Mutating a nanobody against a DUF2283 domain protein

The starting design is a 124-residue nanobody that lays its CDR3 across the strands of a DUF2283 domain-containing protein from Pseudonocardiaceae, while CDR2 and nearby framework residues meet an adjoining loop.

Target: MRIELDPKADAAYISLTGDELEPGRQTLDIPTPPDVAGSVVMDWKDGKLVGLEVLGASELLPPDFLARATNPGER

Starting nanobody: QVQLQESGGGLEQAGDSLRLSCAASGLTISDYGMGWFRQAPGKEREFVAYIGSSGSNTYYTNSVKGRFTISRDNAKNTVYLQMNSLKPEDTAVYYCARGEGGYPRTFSRFYDYWGQGTQVTVSS

Predicted starting complex, target first:
Amino acid sequence: MRIELDPKADAAYISLTGDELEPGRQTLDIPTPPDVAGSVVMDWKDGKLVGLEVLGASELLPPDFLARATNPGER
Amino acid sequence: QVQLQESGGGLEQAGDSLRLSCAASGLTISDYGMGWFRQAPGKEREFVAYIGSSGSNTYYTNSVKGRFTISRDNAKNTVYLQMNSLKPEDTAVYYCARGEGGYPRTFSRFYDYWGQGTQVTVSS
């Protein structure tokens, strides 16, 4: 499992597979609680959940979880 | 030939406005989300804005919220970026890209077609 964070966009990607970021994923959003400003998007490929994108990551994800993320442009 | 072609870049002063256009030819954008990215010299390409296929689902990087507006005209196969209250830190090459699907994406690897870029320079 890999966690990427773009702090400028406030978006995180949680990869559930090591290698398969292929085109042709089925993407669905997840309803959020009414008081939450943000979105969670599921990526599915061949009947498997392969990843989650979280928009509004600083609001939606616990700080301790985010602290383990890698930055795409920073370390 | 399949391409996305950005236009409208230029030299502006801080506080000015500028509108970028991205015209698609050889591919349609109507069923796809579209995004704008930018790259300043010596920096990595970064997400700027996203618009969903219907035109109602938008998302912006923090530094441009309230200043930039993404829009689309599917009949013209074109996406736009209205850039108001420009700042020197907005100086970059701006790239248009088509997403793999209709939902919001902020990571560049989820975009399968890219334009060549248009330069925007903002002086103080």

Nothing here is measured in a lab: both the structures and the effects of mutations are computed. Numbering runs sequentially along each chain, with no antibody scheme. Each mutant is made from and compared with the best design so far, the template.

R105W replaces an arginine that forms salt bridges with target Asp43 and Glu53. The mutant is predicted to stick worse than the template. It has no reliable placement, so losing the charge pairing is only a plausible cause.

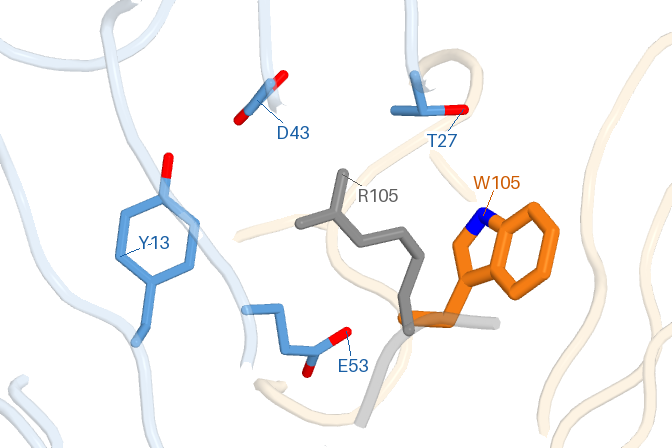
R105W, with the old side chain gray, the new one orange, and target Tyr13, Thr27, Asp43 and Glu53 blue. Each close-up shows one of several predicted models, with close polar atoms joined by dashes; the text counts only contacts that most of the models share.

Y59L removes a CDR2 tyrosine that hydrogen-bonds to the target backbone at Ala9, Asp10 and Gly56 and rests against Leu55. Modelled recognition is poorer than in the template. The pose is uncertain, but a leucine side chain cannot make those bonds, which probably matters.

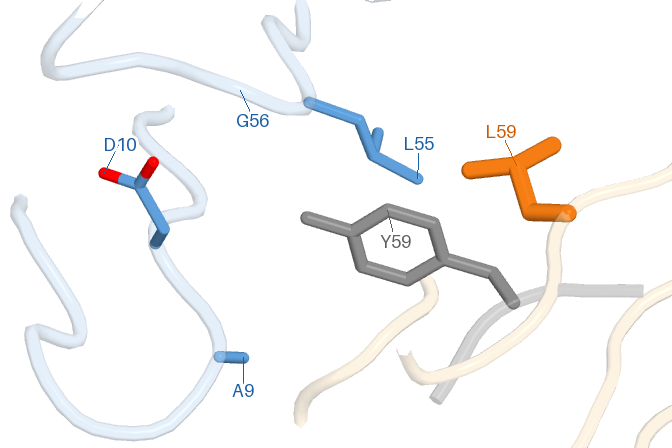
Y59L with target Ala9, Asp10, Leu55 and Gly56.

Y103W enlarges a CDR3 ring lying against target Thr27, Leu28 and Asp29. Affinity is estimated to be lower than the template's. The pose shifts, putting tryptophan on another patch around target Asp6, Tyr13 and Glu53, and binder Pro104 leaves target Leu55. The ring may be too big for its original site.

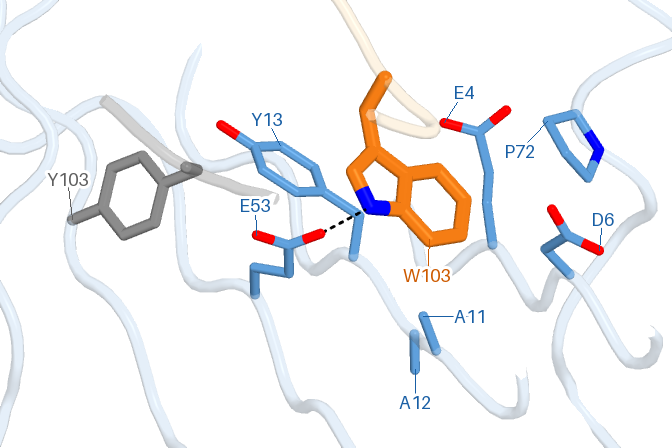
Y103W, with the old binder overlaid on the new pose, near target Asp6, Tyr13 and Glu53.

R109K changes an arginine that pairs with target Glu4 and touches Leu21. This binder is expected to hold less well than the template. No dependable pose emerges to explain why, though keeping the positive charge is apparently not enough.

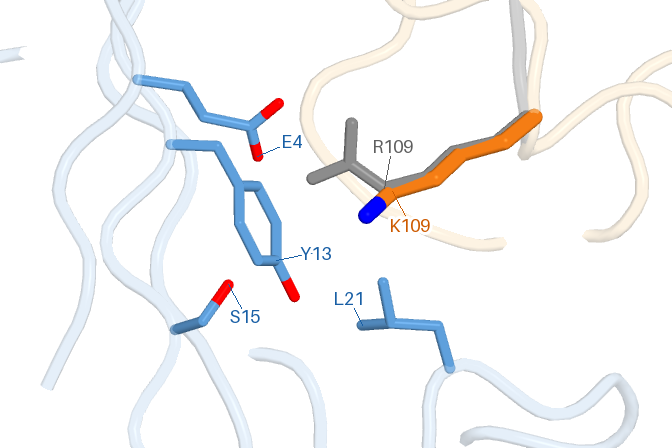
R109K overlaid on the earlier pose, with target Glu4, Tyr13, Ser15 and Leu21.

G102D adds an acidic side chain at a CDR3 glycine with no persistent target contact. Predicted recognition improves, and this mutant becomes the template. Asp102 makes no lasting contact either, but binder Tyr103 gains a hydrogen bond to the backbone of target Thr27, and binder Phe107 trades target Pro72 for Glu4. The benefit may be indirect, with the loop settling once its flexible glycine is gone.

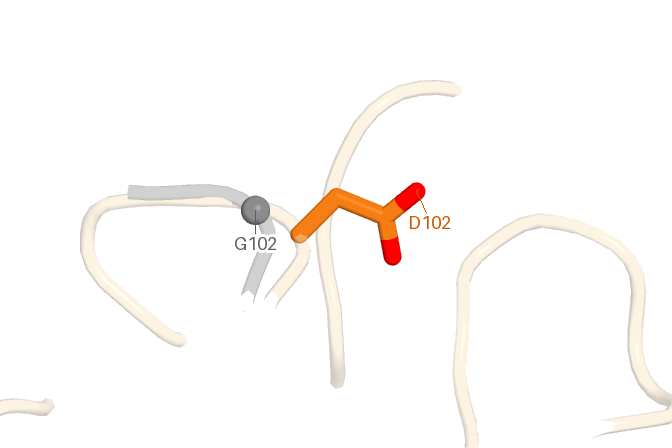
G102D, with no target residue near enough to draw.

R109Y puts a ring in place of the arginine that meets target Glu4 and Leu21. Estimated affinity is close to the template's, so arginine stays. Tyrosine hydrogen-bonds to Glu4 and still touches Leu21. Given the lysine result, a flat hydrogen-bonding group may count for more here than charge.

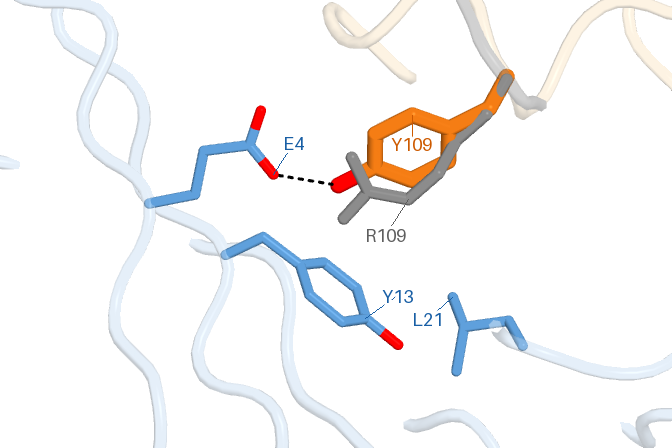
R109Y with target Glu4, Tyr13 and Leu21.

Y59K substitutes a flexible cation for the tyrosine bonded to the target backbone at Ala9, Asp10 and Gly56. The mutant is predicted to stick worse than the template. Lysine keeps target Leu55 but bonds to the backbone of Ala37 instead, and binder Pro104 loses a contact with target Val41. A hydrogen bond elsewhere seems a poor replacement.

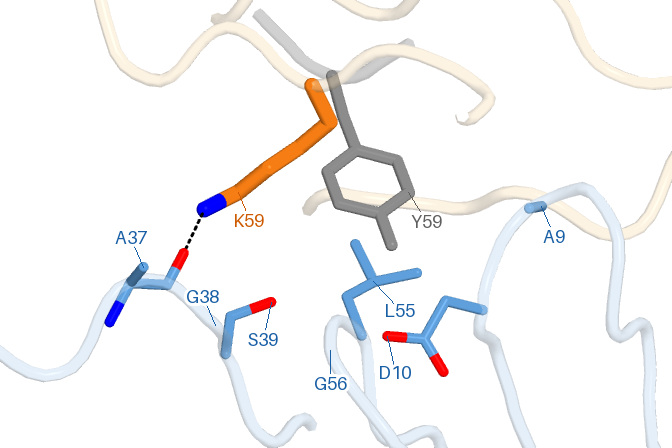
Y59K with target Ala9, Asp10, Ala37, Leu55 and Gly56.

P104V changes the CDR3 proline nestled against target Val41 and Leu55. Computed recognition about equals the template's, and proline stays. Valine keeps only Leu55, which binder Thr106 stops touching. The proline ring itself looks dispensable.

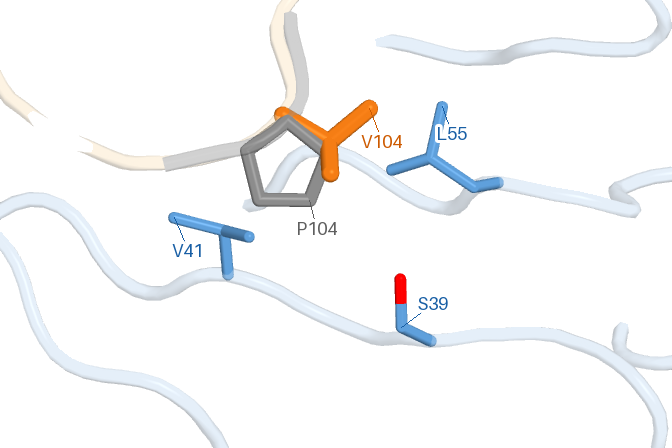
P104V with target Ser39, Val41 and Leu55.

Y59A cuts away the ring that covers target Leu55 and the hydroxyl that reaches the target backbone. Affinity is estimated to fall below the template's. Alanine only grazes Leu55, and binder Pro104 loses target Val41. A methyl group is probably too short to contribute much.

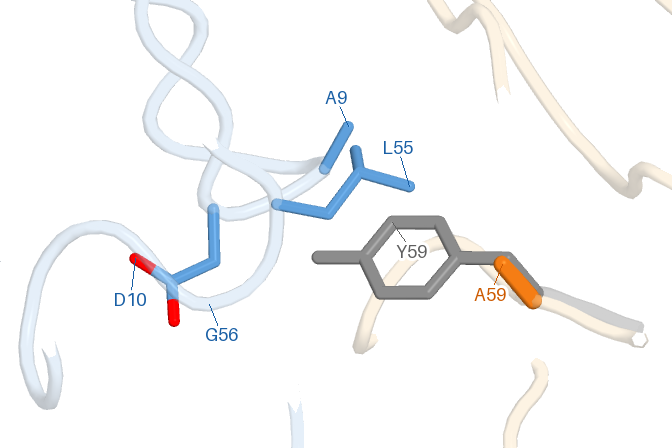
Y59A with target Ala9, Asp10, Leu55 and Gly56.

E100Q neutralizes the CDR3 glutamate paired with target Arg25. This binder is predicted to stick about as well as the template, which is retained. Glutamine hydrogen-bonds to Arg25, suggesting that a neutral polar partner suffices.

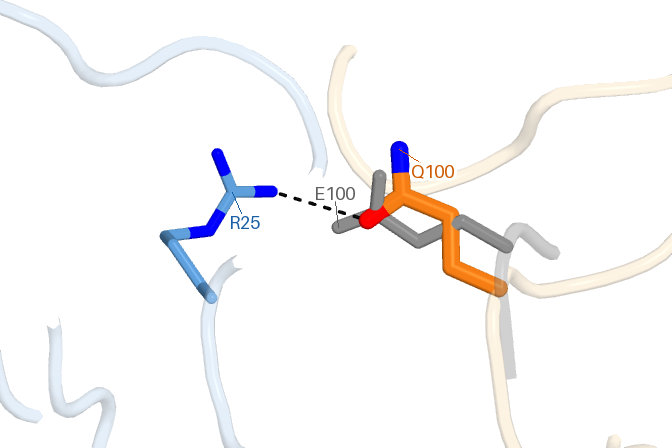
E100Q with target Arg25.

Y59I brings a branched hydrocarbon to where tyrosine meets target Ala9, Asp10, Leu55 and Gly56. Modelled recognition is poorer than in the template. Isoleucine retains just Leu55, and binder Pro104 loses target Val41, though binder Asn62 gains a bond to the backbone of target Lys8. Hydrophobic contact alone appears insufficient.

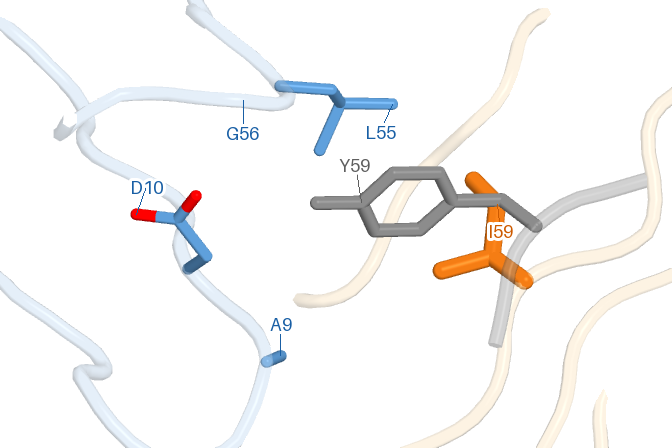
Y59I with target Ala9, Asp10, Leu55 and Gly56.

F107S removes a CDR3 ring seated among target Glu4, Asp6, Ala11, Ala12, Tyr13 and Glu53. Estimated affinity is lower than the template's. Serine merely brushes Glu53, binder Thr106 loses its backbone hydrogen bond to that residue, and binder Pro104 leaves target Val41. The ring likely both fills this patch and steadies the surrounding loop.

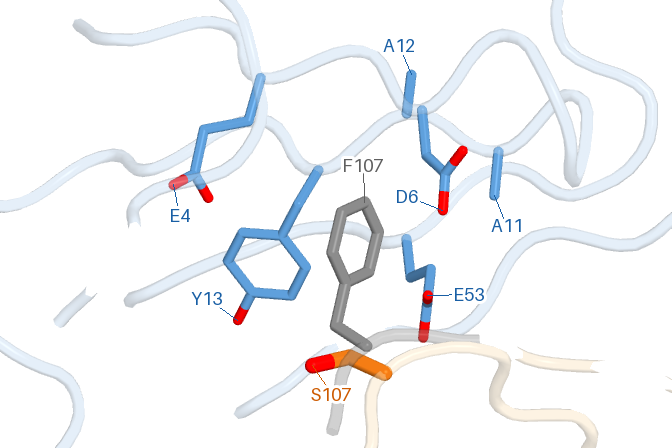
F107S with target Glu4, Asp6, Ala11, Ala12, Tyr13 and Glu53.

P104E introduces a charge where proline touches target Val41 and Leu55. The mutant is expected to hold about as well as the template and is not carried forward. Glutamate keeps Leu55 and hydrogen-bonds to target Ser39, perhaps offsetting the loss of Val41.

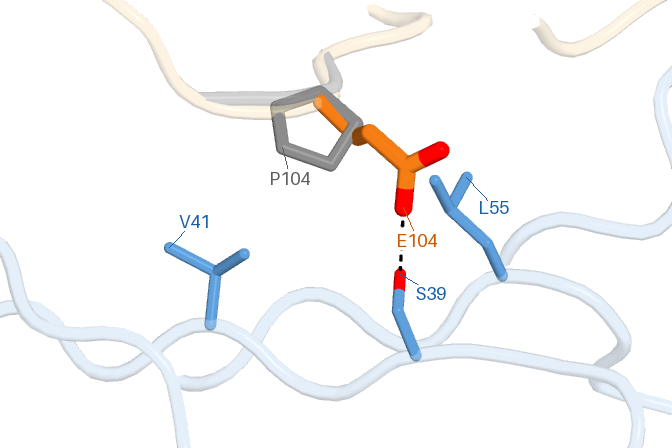
P104E with target Ser39, Val41 and Leu55.

Y103H shrinks the ring that lies along target Thr27, Leu28 and Asp29 and bonds to the Thr27 backbone. Predicted recognition improves, so Y103H joins G102D in the template. Histidine preserves the Thr27 contacts, gives up Leu28, hydrogen-bonds to Asp29 and reaches target Val41. A compact polar ring seems to suit this site, even though binder Arg105 now sits near the like-charged target Arg25.

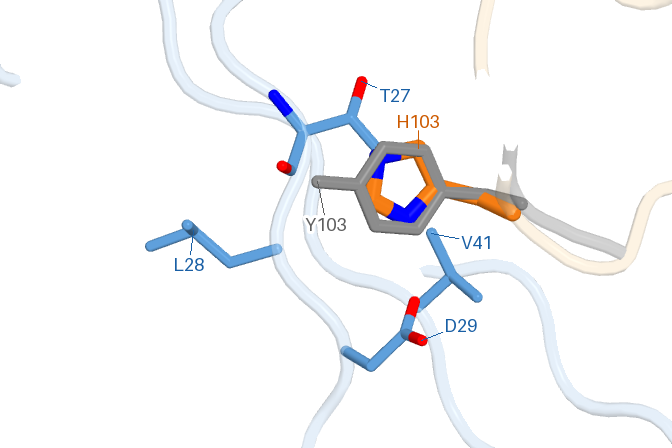
Y103H with target Thr27, Leu28, Asp29 and Val41.

F110Y adds a hydroxyl to the CDR3 ring touching target Tyr13, Leu21 and Arg25. Affinity is estimated to be lower than the template's. Tyrosine gains a hydrogen bond to Tyr13 but loses Leu21. The bond may not repay the lost packing and the cost of taking a hydroxyl out of water.

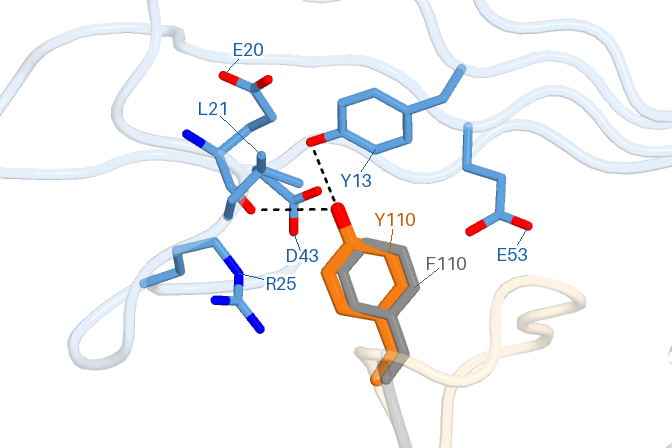
F110Y with target Tyr13, Leu21 and Arg25.

R105L removes the charge that bridges target Asp43 and Glu53 near Arg25. This binder is predicted to stick far worse than the template. Leucine scarcely reaches Glu53. Binder His103 loses its bond to target Asp29 while gaining a backbone bond to Thr27, and binder Thr106 leaves target Ala9 and Leu55. Any relief from repulsion by Arg25 seems small beside the lost salt bridges.

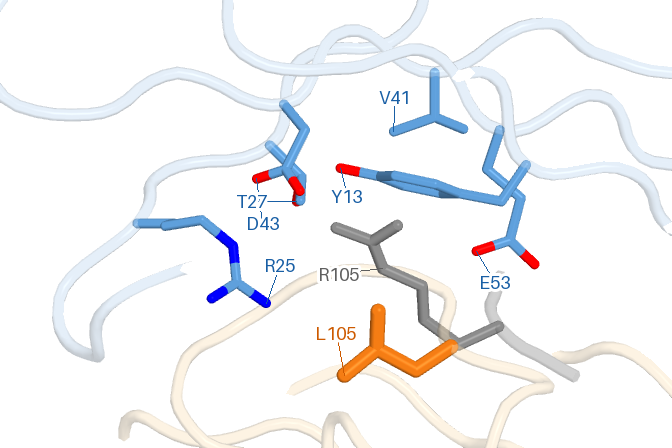
R105L with target Arg25, Asp43 and Glu53.

Y59L, now on the template carrying Asp102 and His103, replaces the tyrosine still bonded to the target backbone at Ala9, Asp10 and Gly56. Computed recognition is far poorer than in the template. Leucine touches only target Leu55, which binder Thr106 loses, and binder His103 exchanges target Val41 for Leu28. The missing hydrogen bonds are again the likely cause.

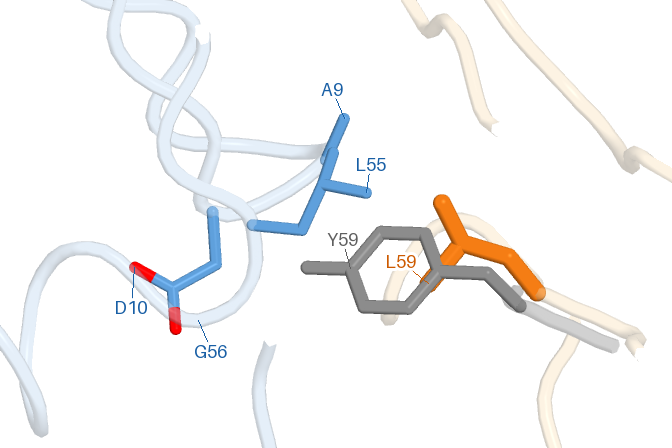
Y59L beside target Ala9, Asp10, Leu55 and Gly56.

R105F sets an aromatic ring where arginine pairs with target Asp43 and Glu53. Estimated affinity is far below the template's. Phenylalanine lies against both acids plus target Tyr13 and Thr27, while binder Thr106 loses target Leu55. Covering carboxylates without balancing their charge is probably costly, however well the space is filled.

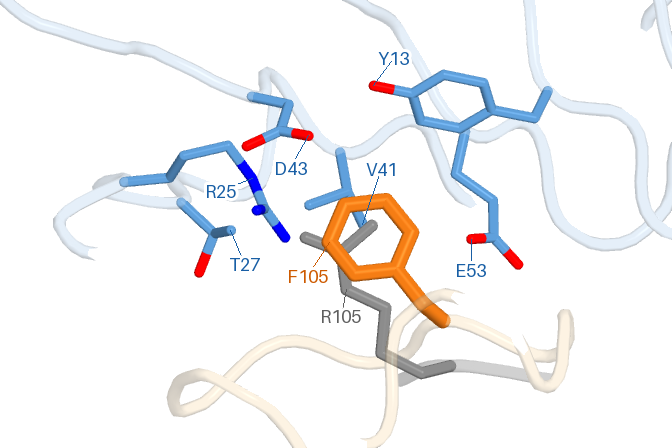
R105F with target Tyr13, Thr27, Asp43 and Glu53.

The best design overall carries G102D and Y103H. It is predicted to bind far better than the starting nanobody, with moderate confidence in the modelled interface.

Final nanobody: QVQLQESGGGLEQAGDSLRLSCAASGLTISDYGMGWFRQAPGKEREFVAYIGSSGSNTYYTNSVKGRFTISRDNAKNTVYLQMNSLKPEDTAVYYCARGEGDHPRTFSRFYDYWGQGTQVTVSS

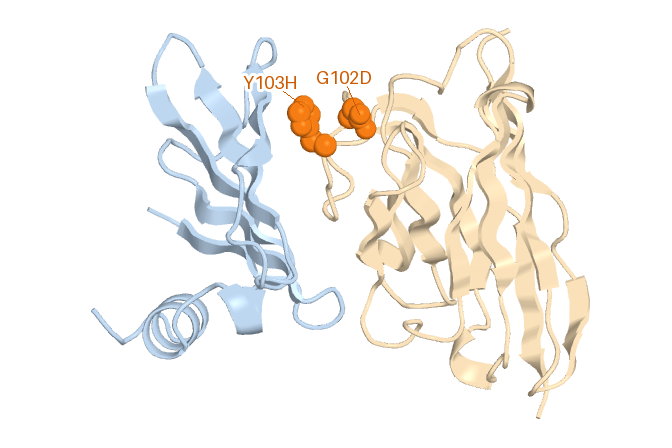
The final complex, with the target pale blue, the binder pale orange, and the G102D and Y103H side chains as orange spheres.

For this target, the predictions favor a binder anchored by Tyr59, Arg105 and Phe107. Position 59 wants a ring against target Leu55 with a hydroxyl reaching the backbone at Ala9, Asp10 and Gly56. Position 105 wants arginine facing target Asp43 and Glu53, and position 107 an aromatic ring over the patch around target Ala11 and Tyr13. They also favor histidine at binder position 103, phenylalanine at 110 and aspartate at 102, the last perhaps for loop shape.

There is more predicted freedom at binder positions 100 (glutamate or glutamine), 104 (proline, valine or glutamate) and 109 (arginine or tyrosine, but not lysine). The predictions argue against aliphatic residues or lysine at 59, hydrophobic residues at 105, tryptophan at 103, serine at 107 and an added hydroxyl at 110.